Student: The target is the OmpA-like domain of BMEII0036, a putative outer membrane lipoprotein of the Brucella melitensis type IV secretion system: WPARPPKQTVNVYFPQDVTVFRPTSAQINQLHTLLWPVPKHINVRGLTDNSCPPPGDTQVARVRALAIYNWLINQGVPASRITISYAPVKDYASNAPLSPGRVLNRRVDIEILRK

The starting binder is an antibody Fv: VH: QVQLVQSGAEVKKPGASVKVSCKASGYNFAKHRTHWVRQAPGQGLEWMGYIFPLADLIKYNEKFKGKATMTSDTSASTAYMELSSLRSDDTAVYYCARARIFNNFYLAYWGQGTTVTVSS VL: DIVMTQSPSTLSASVGDRVTITCKASQSVSSYLAWYQQKPGKAPKLLISDASKLQSGVPSRFSGSGSGTEFTLTISSLQPDDFATYFCQQTYTDKTTFGQGTKLEIK

This is the structural model for those sequences.
Amino acid sequence: WPARPPKQTVNVYFPQDVTVFRPTSAQINQLHTLLWPVPKHINVRGLTDNSCPPPGDTQVARVRALAIYNWLINQGVPASRITISYAPVKDYASNAPLSPGRVLNRRVDIEILRK
Amino acid sequence: QVQLVQSGAEVKKPGASVKVSCKASGYNFAKHRTHWVRQAPGQGLEWMGYIFPLADLIKYNEKFKGKATMTSDTSASTAYMELSSLRSDDTAVYYCARARIFNNFYLAYWGQGTTVTVSS
Amino acid sequence: DIVMTQSPSTLSASVGDRVTITCKASQSVSSYLAWYQQKPGKAPKLLISDASKLQSGVPSRFSGSGSGTEFTLTISSLQPDDFATYFCQQTYTDKTTFGQGTKLEIK
């Protein structure tokens, strides 16, 4: 079997006005493959639309990250191996003229670290 | 087990304000959304919003922005909803409610309701 | 906002009848729909979640079906305890909305 990369990221997208995590069968299979054996660490990052978002957008990103965190706990991942954070969109130039940038930032990144 | 106990009925005059309380027991209050639902006499159910203390998130139905203010006291496991500048059409039963798990919106637990009557 | 429309608004039926209540959404809510029963002077009671999942303690004569924009609640054989008002609720978005209600009355 090919060696696992030291870092893998799963992007989880949320529809507008949704903070509930509803993984597809494909996402569940992907995540189960990545979660076993248990990684050294997992960063759960809720993303916002910009570097200085309105307060409500920050809280929504936190709730989405909490939903993913709770799902990981229910899968048996030790809480000591999970960090929850949220960050402004500094890596994502929202150059889209309409809401495409908001779609890209309505997500949680599950960053899996093996080292 | 899980219980939501609301404050008693209120009779108010137009222009006054009222603050309805919802005391939670049997669970970690901060880890769950508390929803507020209105029912005017002879009418249907109307979602007003929720408060989620752990995430410091409050979400309002746009219809009630400026009318309703939701707050909570986590140390007292109590959610509050204040209605300002009361009018006769604010007369209704106000419920607090909670989903069984924090990750859905199926309202399995309800308070007994608080009747607010606004009359001249 | 997602508008939920129930039909009929009022339904008259007799004990033993099979009744069906319909709920339509203004846009797809997938299967994220609940049904509630409410009796006068009481808080609503959750009957069905996820369009078809019967809640514990709810009699098996209640069933739900549908997905997307159209949903039904069926009571296969009405009992006296079933005369009440019924509400659907979409839970697809955080801004959850209820249907206007269907009052089920004795004929």

Where do they meet?

Tutor: At a target loop spanning Pro15 to Arg22 and a helix face spanning Gln59 to Trp71. Numbering is sequential along each chain; binder residues carry VH or VL, and unlabelled ones are the target's. CDR-L3 lies along the loop, with VL Asp94 against Asp17, Val18 and Thr19. CDR-H2 covers the helix around Val63, and CDR-H3 touches both regions. All structures and outcomes here are computed rather than measured.

Student: Is VL T93D likely to strengthen binding?

Tutor: No, the prediction is that it probably weakens it. The threonine only grazes Gln16, Asp17 and Val18. The aspartate presses against Asp17, and repulsion between these like charges may outweigh a new salt bridge from VL Lys95 to Asp17. The backbone of VH Leu54 also loses its hydrogen bond to Arg62.

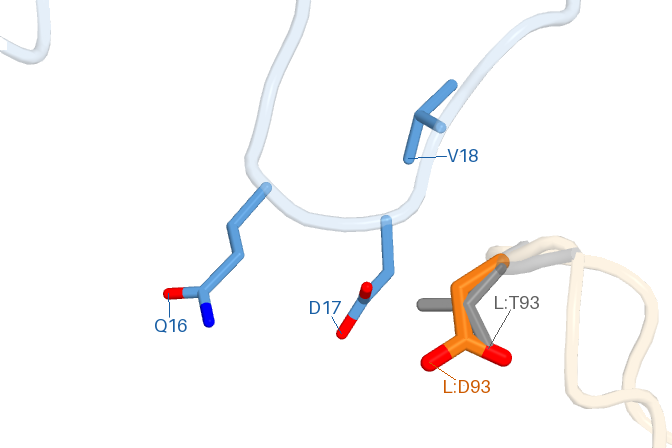
VL T93D beside Gln16, Asp17 and Val18, with the old side chain gray, the new one orange and target residues blue. Here and below, any dashes link polar atoms that lie close in one sampled model; the description keeps to bonds found in a majority of the models.

Student: Would the VL T93M mutant be a stronger or a weaker candidate?

Tutor: Weaker, as modelled. Methionine is longer but merely brushes Gln16 and Asp17. Although VH Asn103 gains contact with Ala67, VH Ala55 and VH Leu57 come off Val63, and the VH Leu54 hydrogen bond goes. The longer side chain may shift how the antibody sits.

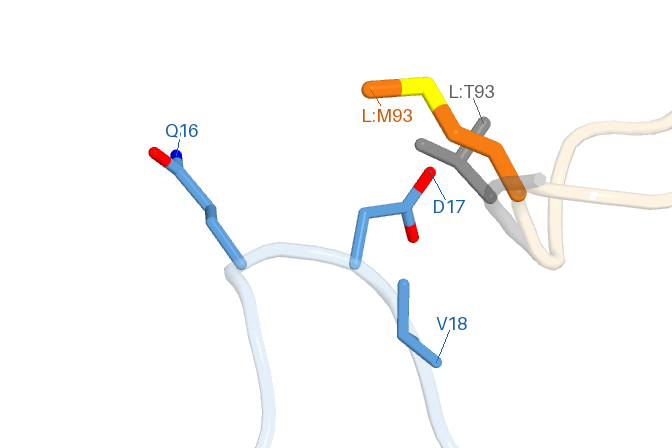
VL T93M with target Gln16, Asp17 and Val18.

Student: Does VH N103W weaken the interaction?

Tutor: Yes, predicted binding falls sharply. The asparagine, in CDR-H3, rests against Val20. The mutant cannot be placed reliably on the target, so its contacts are unknown, but tryptophan's large ring system may simply not fit.

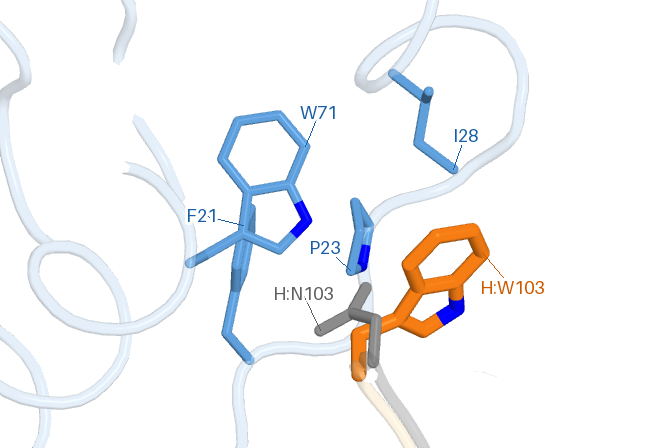
VH N103W with target Phe21, Pro23, Ile28 and Trp71, the old binder overlaid on the new pose.

Student: Is VH D56L likely to improve binding?

Tutor: No, it is predicted to be about neutral. This CDR-H2 aspartate skims Gln59, and leucine only skims Gln59 and Arg62, presumably burying too little surface to help. VH Ala55 leaves Val63 and VH Leu54 loses its bond to Arg62, at no evident net cost.

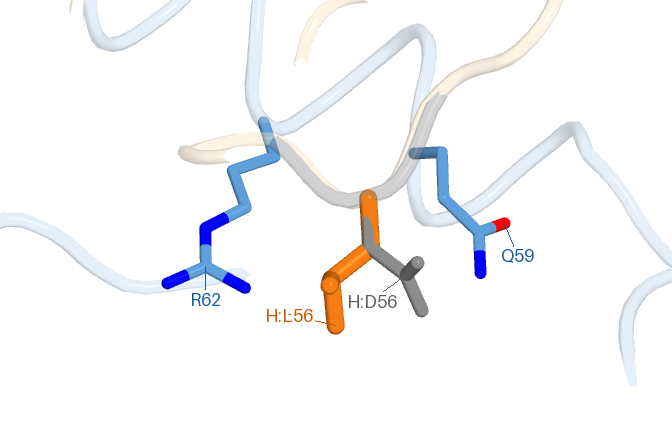
VH D56L with target Gln59 and Arg62.

Student: Would VH N103I with VL D94I make a stronger or a weaker candidate?

Tutor: Far weaker, by prediction, with no dependable pose. Besides replacing the asparagine on Val20, this removes the aspartate side chain that hydrogen-bonds to Thr19's side chain and backbone. Isoleucine cannot supply those bonds, though either substitution could be responsible.

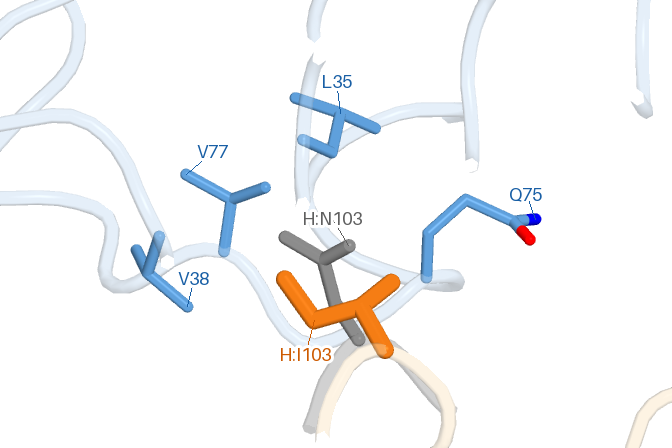
VH N103I with target Leu35, Val38, Gln75 and Val77, the old binder overlaid on the new pose.

Student: Does VH D56N with VH N103Y weaken the interaction?

Tutor: Yes, it is expected to weaken greatly, and the mutant's placement is uncertain. VH Asp56 hardly touches the target and tolerates leucine, so suspicion falls on putting another large ring in place of VH Asn103, beside Val20. The pair cannot prove that.

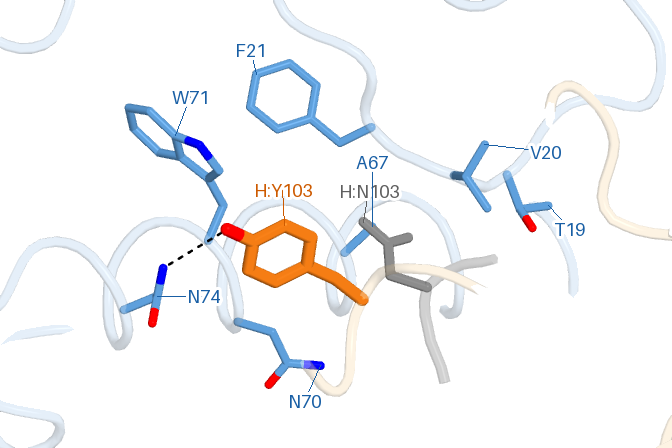
VH N103Y amid target residues including Val20, Phe21, Ala67 and Trp71.

Student: Is VL K95P likely to strengthen binding?

Tutor: No, it is predicted to weaken it severely. The lysine makes only glancing contact with Asp17, yet no trustworthy complex emerges with proline. Proline restricts the backbone and lacks an amide hydrogen, so it may distort CDR-L3 right beside VL Asp94.

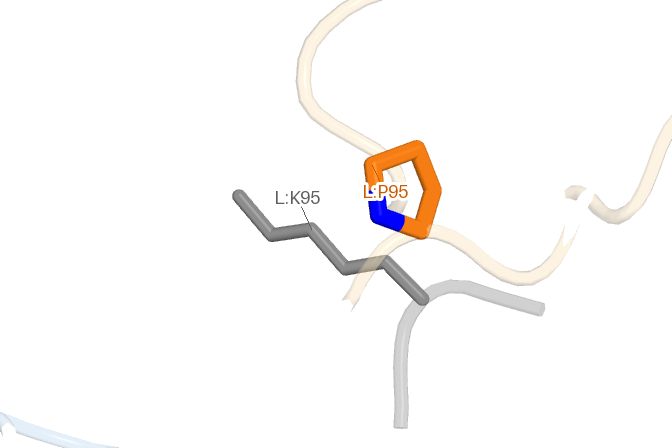
VL K95P, the old binder overlaid on the new pose, with no target residue near enough to draw.

Student: Would VL K95S be stronger or weaker?

Tutor: Stronger, the predictions suggest. Where lysine scarcely engages Asp17, serine hydrogen-bonds to it through both backbone and side chain. A short polar group apparently sits well against this carboxylate. The VH Leu54 bond to Arg62 disappears here too, so it seems dispensable. This mutant becomes the working design.

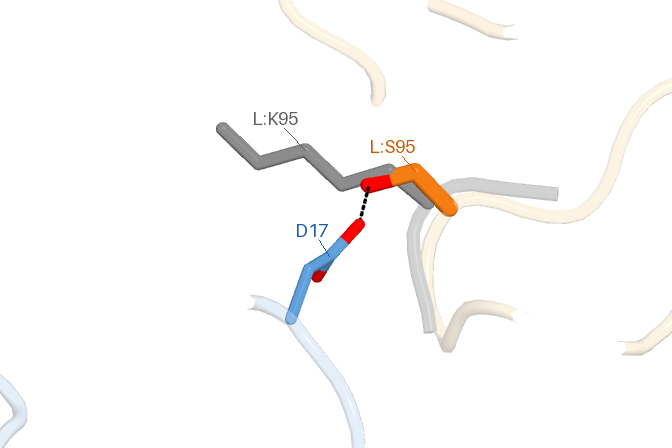
VL K95S with target Asp17.

Student: Does adding VL T93R weaken the interaction?

Tutor: Yes, the modelled interaction weakens. In the working design the threonine lies against Asp17. Arginine does too, but forms no salt bridge, while VH Phe52 loses Leu66, VH Leu57 loses Val60 and VH Asn103 loses Val20. With acidic, hydrophobic and basic replacements all looking unfavorable, threonine's compact, branched shape may be what matters.

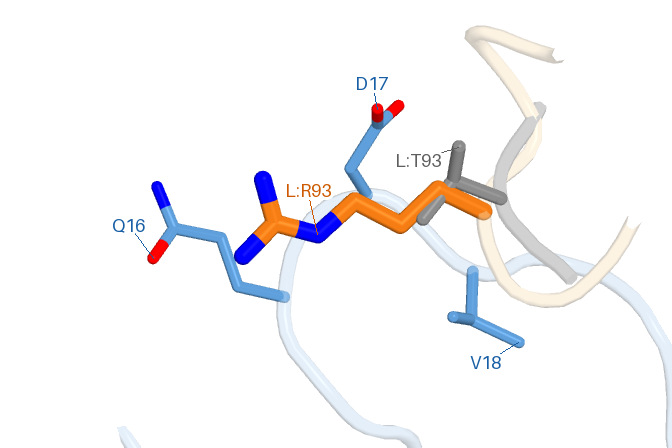
VL T93R with target Gln16, Asp17 and Val18.

Student: Is VL Y92L likely to strengthen binding?

Tutor: No, the computed effect is about neutral. Both residues hydrogen-bond to Arg22 through their backbone, which may explain why the ring is replaceable. VH Asn103 loses contact with Val20, and the working design keeps its tyrosine.

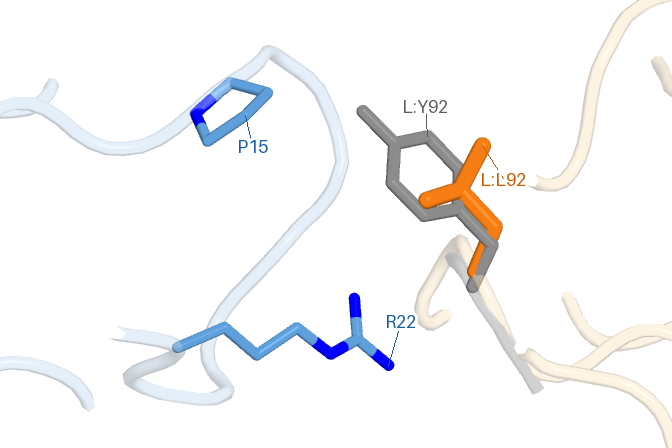
VL Y92L with target Pro15 and Arg22.

Student: Would VH R33N with VL T91E be a stronger or a weaker candidate?

Tutor: Weaker, according to the predictions. The glutamate keeps threonine's backbone hydrogen bond to Arg22 and adds a salt bridge to it. However, VH Arg33 hydrogen-bonds to Thr19, whereas the shorter asparagine finds no lasting contact, and VH Phe102 comes away from Asn70. Those losses may outweigh the new charge pair, but neither substitution is seen alone.

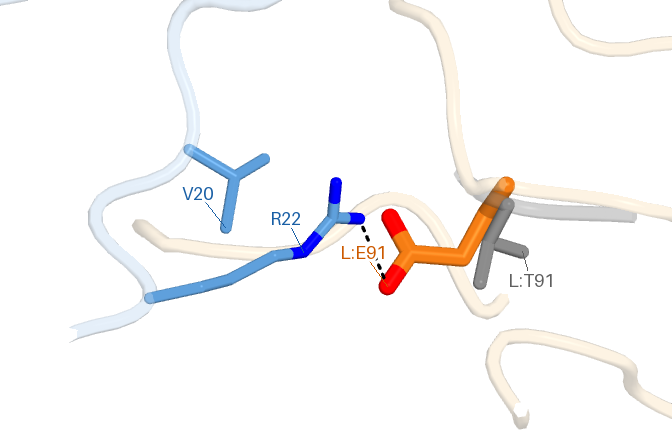
VL T91E with target Val20 and Arg22.

Student: Does VH F52V weaken the interaction?

Tutor: No, it is predicted to tighten slightly. Phenylalanine covers Val63 and Leu66, and valine keeps only Val63. In exchange, VH Arg33 gains a hydrogen bond to Thr19's backbone, VH Phe102 reaches Val63 and VH Asn103 meets Phe21. A smaller hydrophobic residue may let neighboring loops settle closer. The working design takes this substitution.

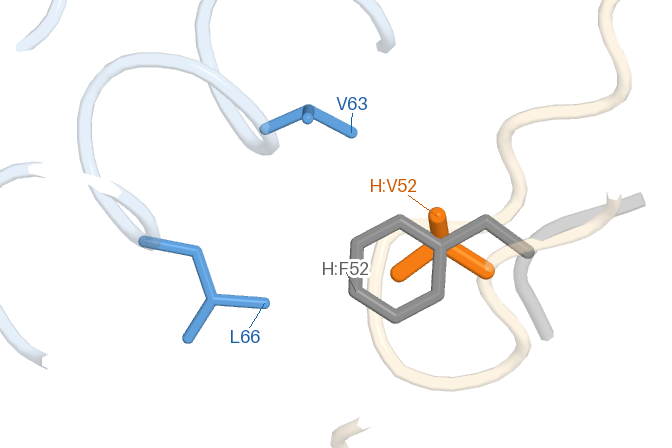
VH F52V with target Val63 and Leu66.

Student: Is VH R33F with VL D94Q likely to strengthen binding?

Tutor: No, expected binding is much weaker, and no credible pose remains. Both original side chains hydrogen-bond to Thr19 and its backbone. Phenylalanine cannot do that, and glutamine is longer than aspartate and uncharged. Disrupting this network is a plausible cause, though each substitution's share is unknown.

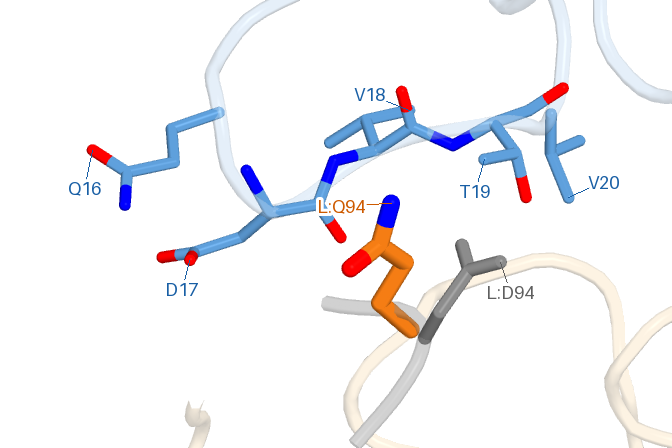
VL D94Q with the target loop from Gln16 to Val20.

Student: Would VH I101D with VH F105L be stronger or weaker?

Tutor: Stronger, as computed, and both join the working design. Neither isoleucine nor aspartate at VH 101 touches the target consistently, and leucine rests on Val20 just as phenylalanine does. VH Ala55 even loses Val63. The contacts do not explain the gain, and neither substitution can take the credit alone.

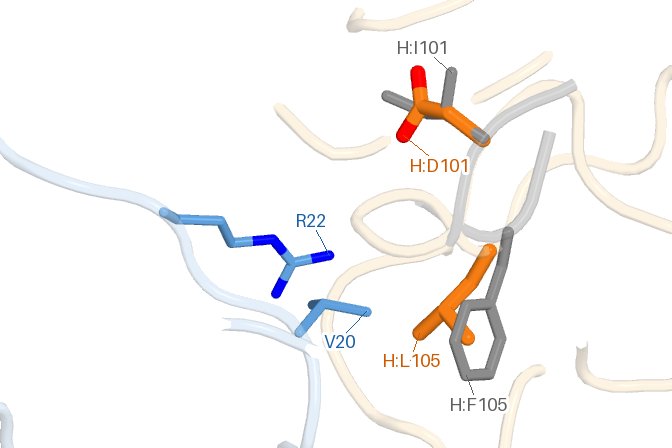
VH F105L and VH I101D with target Val20 and Arg22.

Student: Does VH L105N with VL S95R weaken the interaction?

Tutor: No, predicted binding is essentially unaffected. Asparagine gives up most of leucine's contact with Val20, and arginine loses serine's hydrogen bonds to Asp17. Meanwhile, VH Asp101 gains a hydrogen bond to Asn74 and VL Thr93 settles against Val18, which may compensate. Serine's bonds therefore seem helpful without being essential. Neither substitution is kept.

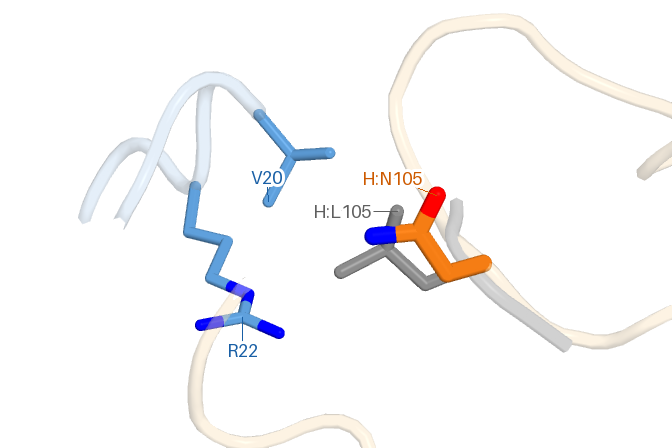
VH L105N with target Val20 and Arg22.

Student: Is VH N104Y likely to strengthen binding?

Tutor: No, it is modelled as roughly neutral and is not kept. Asparagine and tyrosine both just brush Val20. Unlike VH 103, this position seems to have room for a ring, but little for it to grip. The VH Asp101 bond to Asn74 appears again without clear benefit.

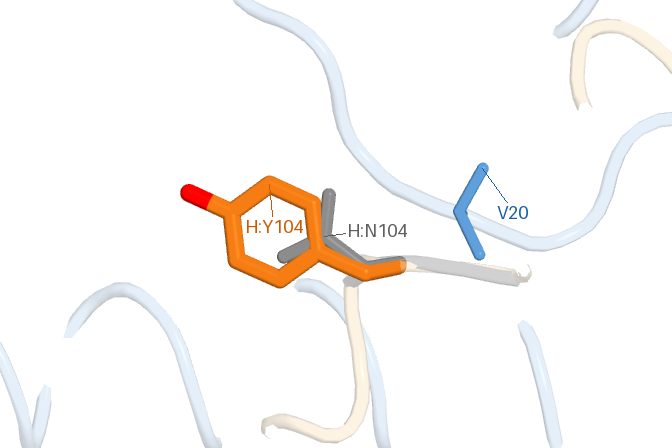
VH N104Y with target Val20.

Student: Which design ranks highest overall?

Tutor: The one carrying VL K95S with VH F52V, I101D and F105L. Its interface is confidently modelled, and it is predicted to bind far better than the start: VH: QVQLVQSGAEVKKPGASVKVSCKASGYNFAKHRTHWVRQAPGQGLEWMGYIVPLADLIKYNEKFKGKATMTSDTSASTAYMELSSLRSDDTAVYYCARARDFNNLYLAYWGQGTTVTVSS VL: DIVMTQSPSTLSASVGDRVTITCKASQSVSSYLAWYQQKPGKAPKLLISDASKLQSGVPSRFSGSGSGTEFTLTISSLQPDDFATYFCQQTYTDSTTFGQGTKLEIK

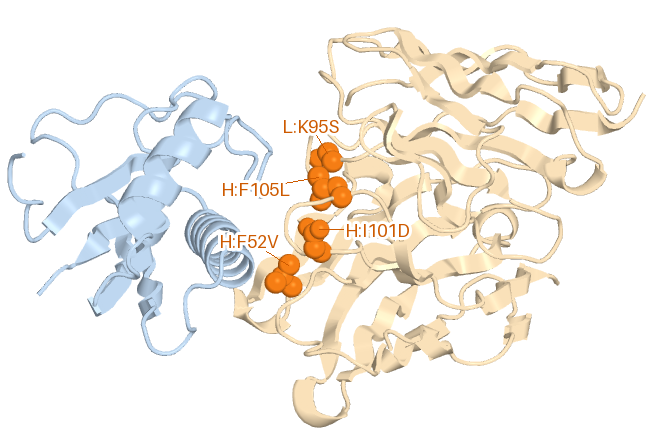
The whole final complex, with the target pale blue, the binder pale orange and side chains that differ from the start as orange spheres.

Student: So what does this target want from a binder?

Tutor: Along its loop, the predictions favor well-placed polar groups. VL Asp94 pairs backbone to backbone with Asp17 and joins VH Arg33 in holding Thr19. Asp17 also takes hydrogen bonds from VL Ser95 and a salt bridge from VH Lys59, while the backbones of VL Thr91 and VL Tyr92 hold Arg22.

On the helix, they favor hydrophobic side chains: VH Val52, VH Leu54, VH Leu57 and VH Phe102 cover the patch around Val63 and Leu66, with valine slightly preferred to phenylalanine at VH 52. Between the regions, VH Leu105 covers Val20, and in the final complex VH Asn103 hydrogen-bonds to the backbones of Phe21 and Ala67, a job suited to a small amide.

They disfavor bulk at VH 103, proline at VL 95, and aspartate, methionine or arginine at VL 93. Replacing VH Arg33 or VL Asp94 also looks risky, although that evidence comes only from paired substitutions.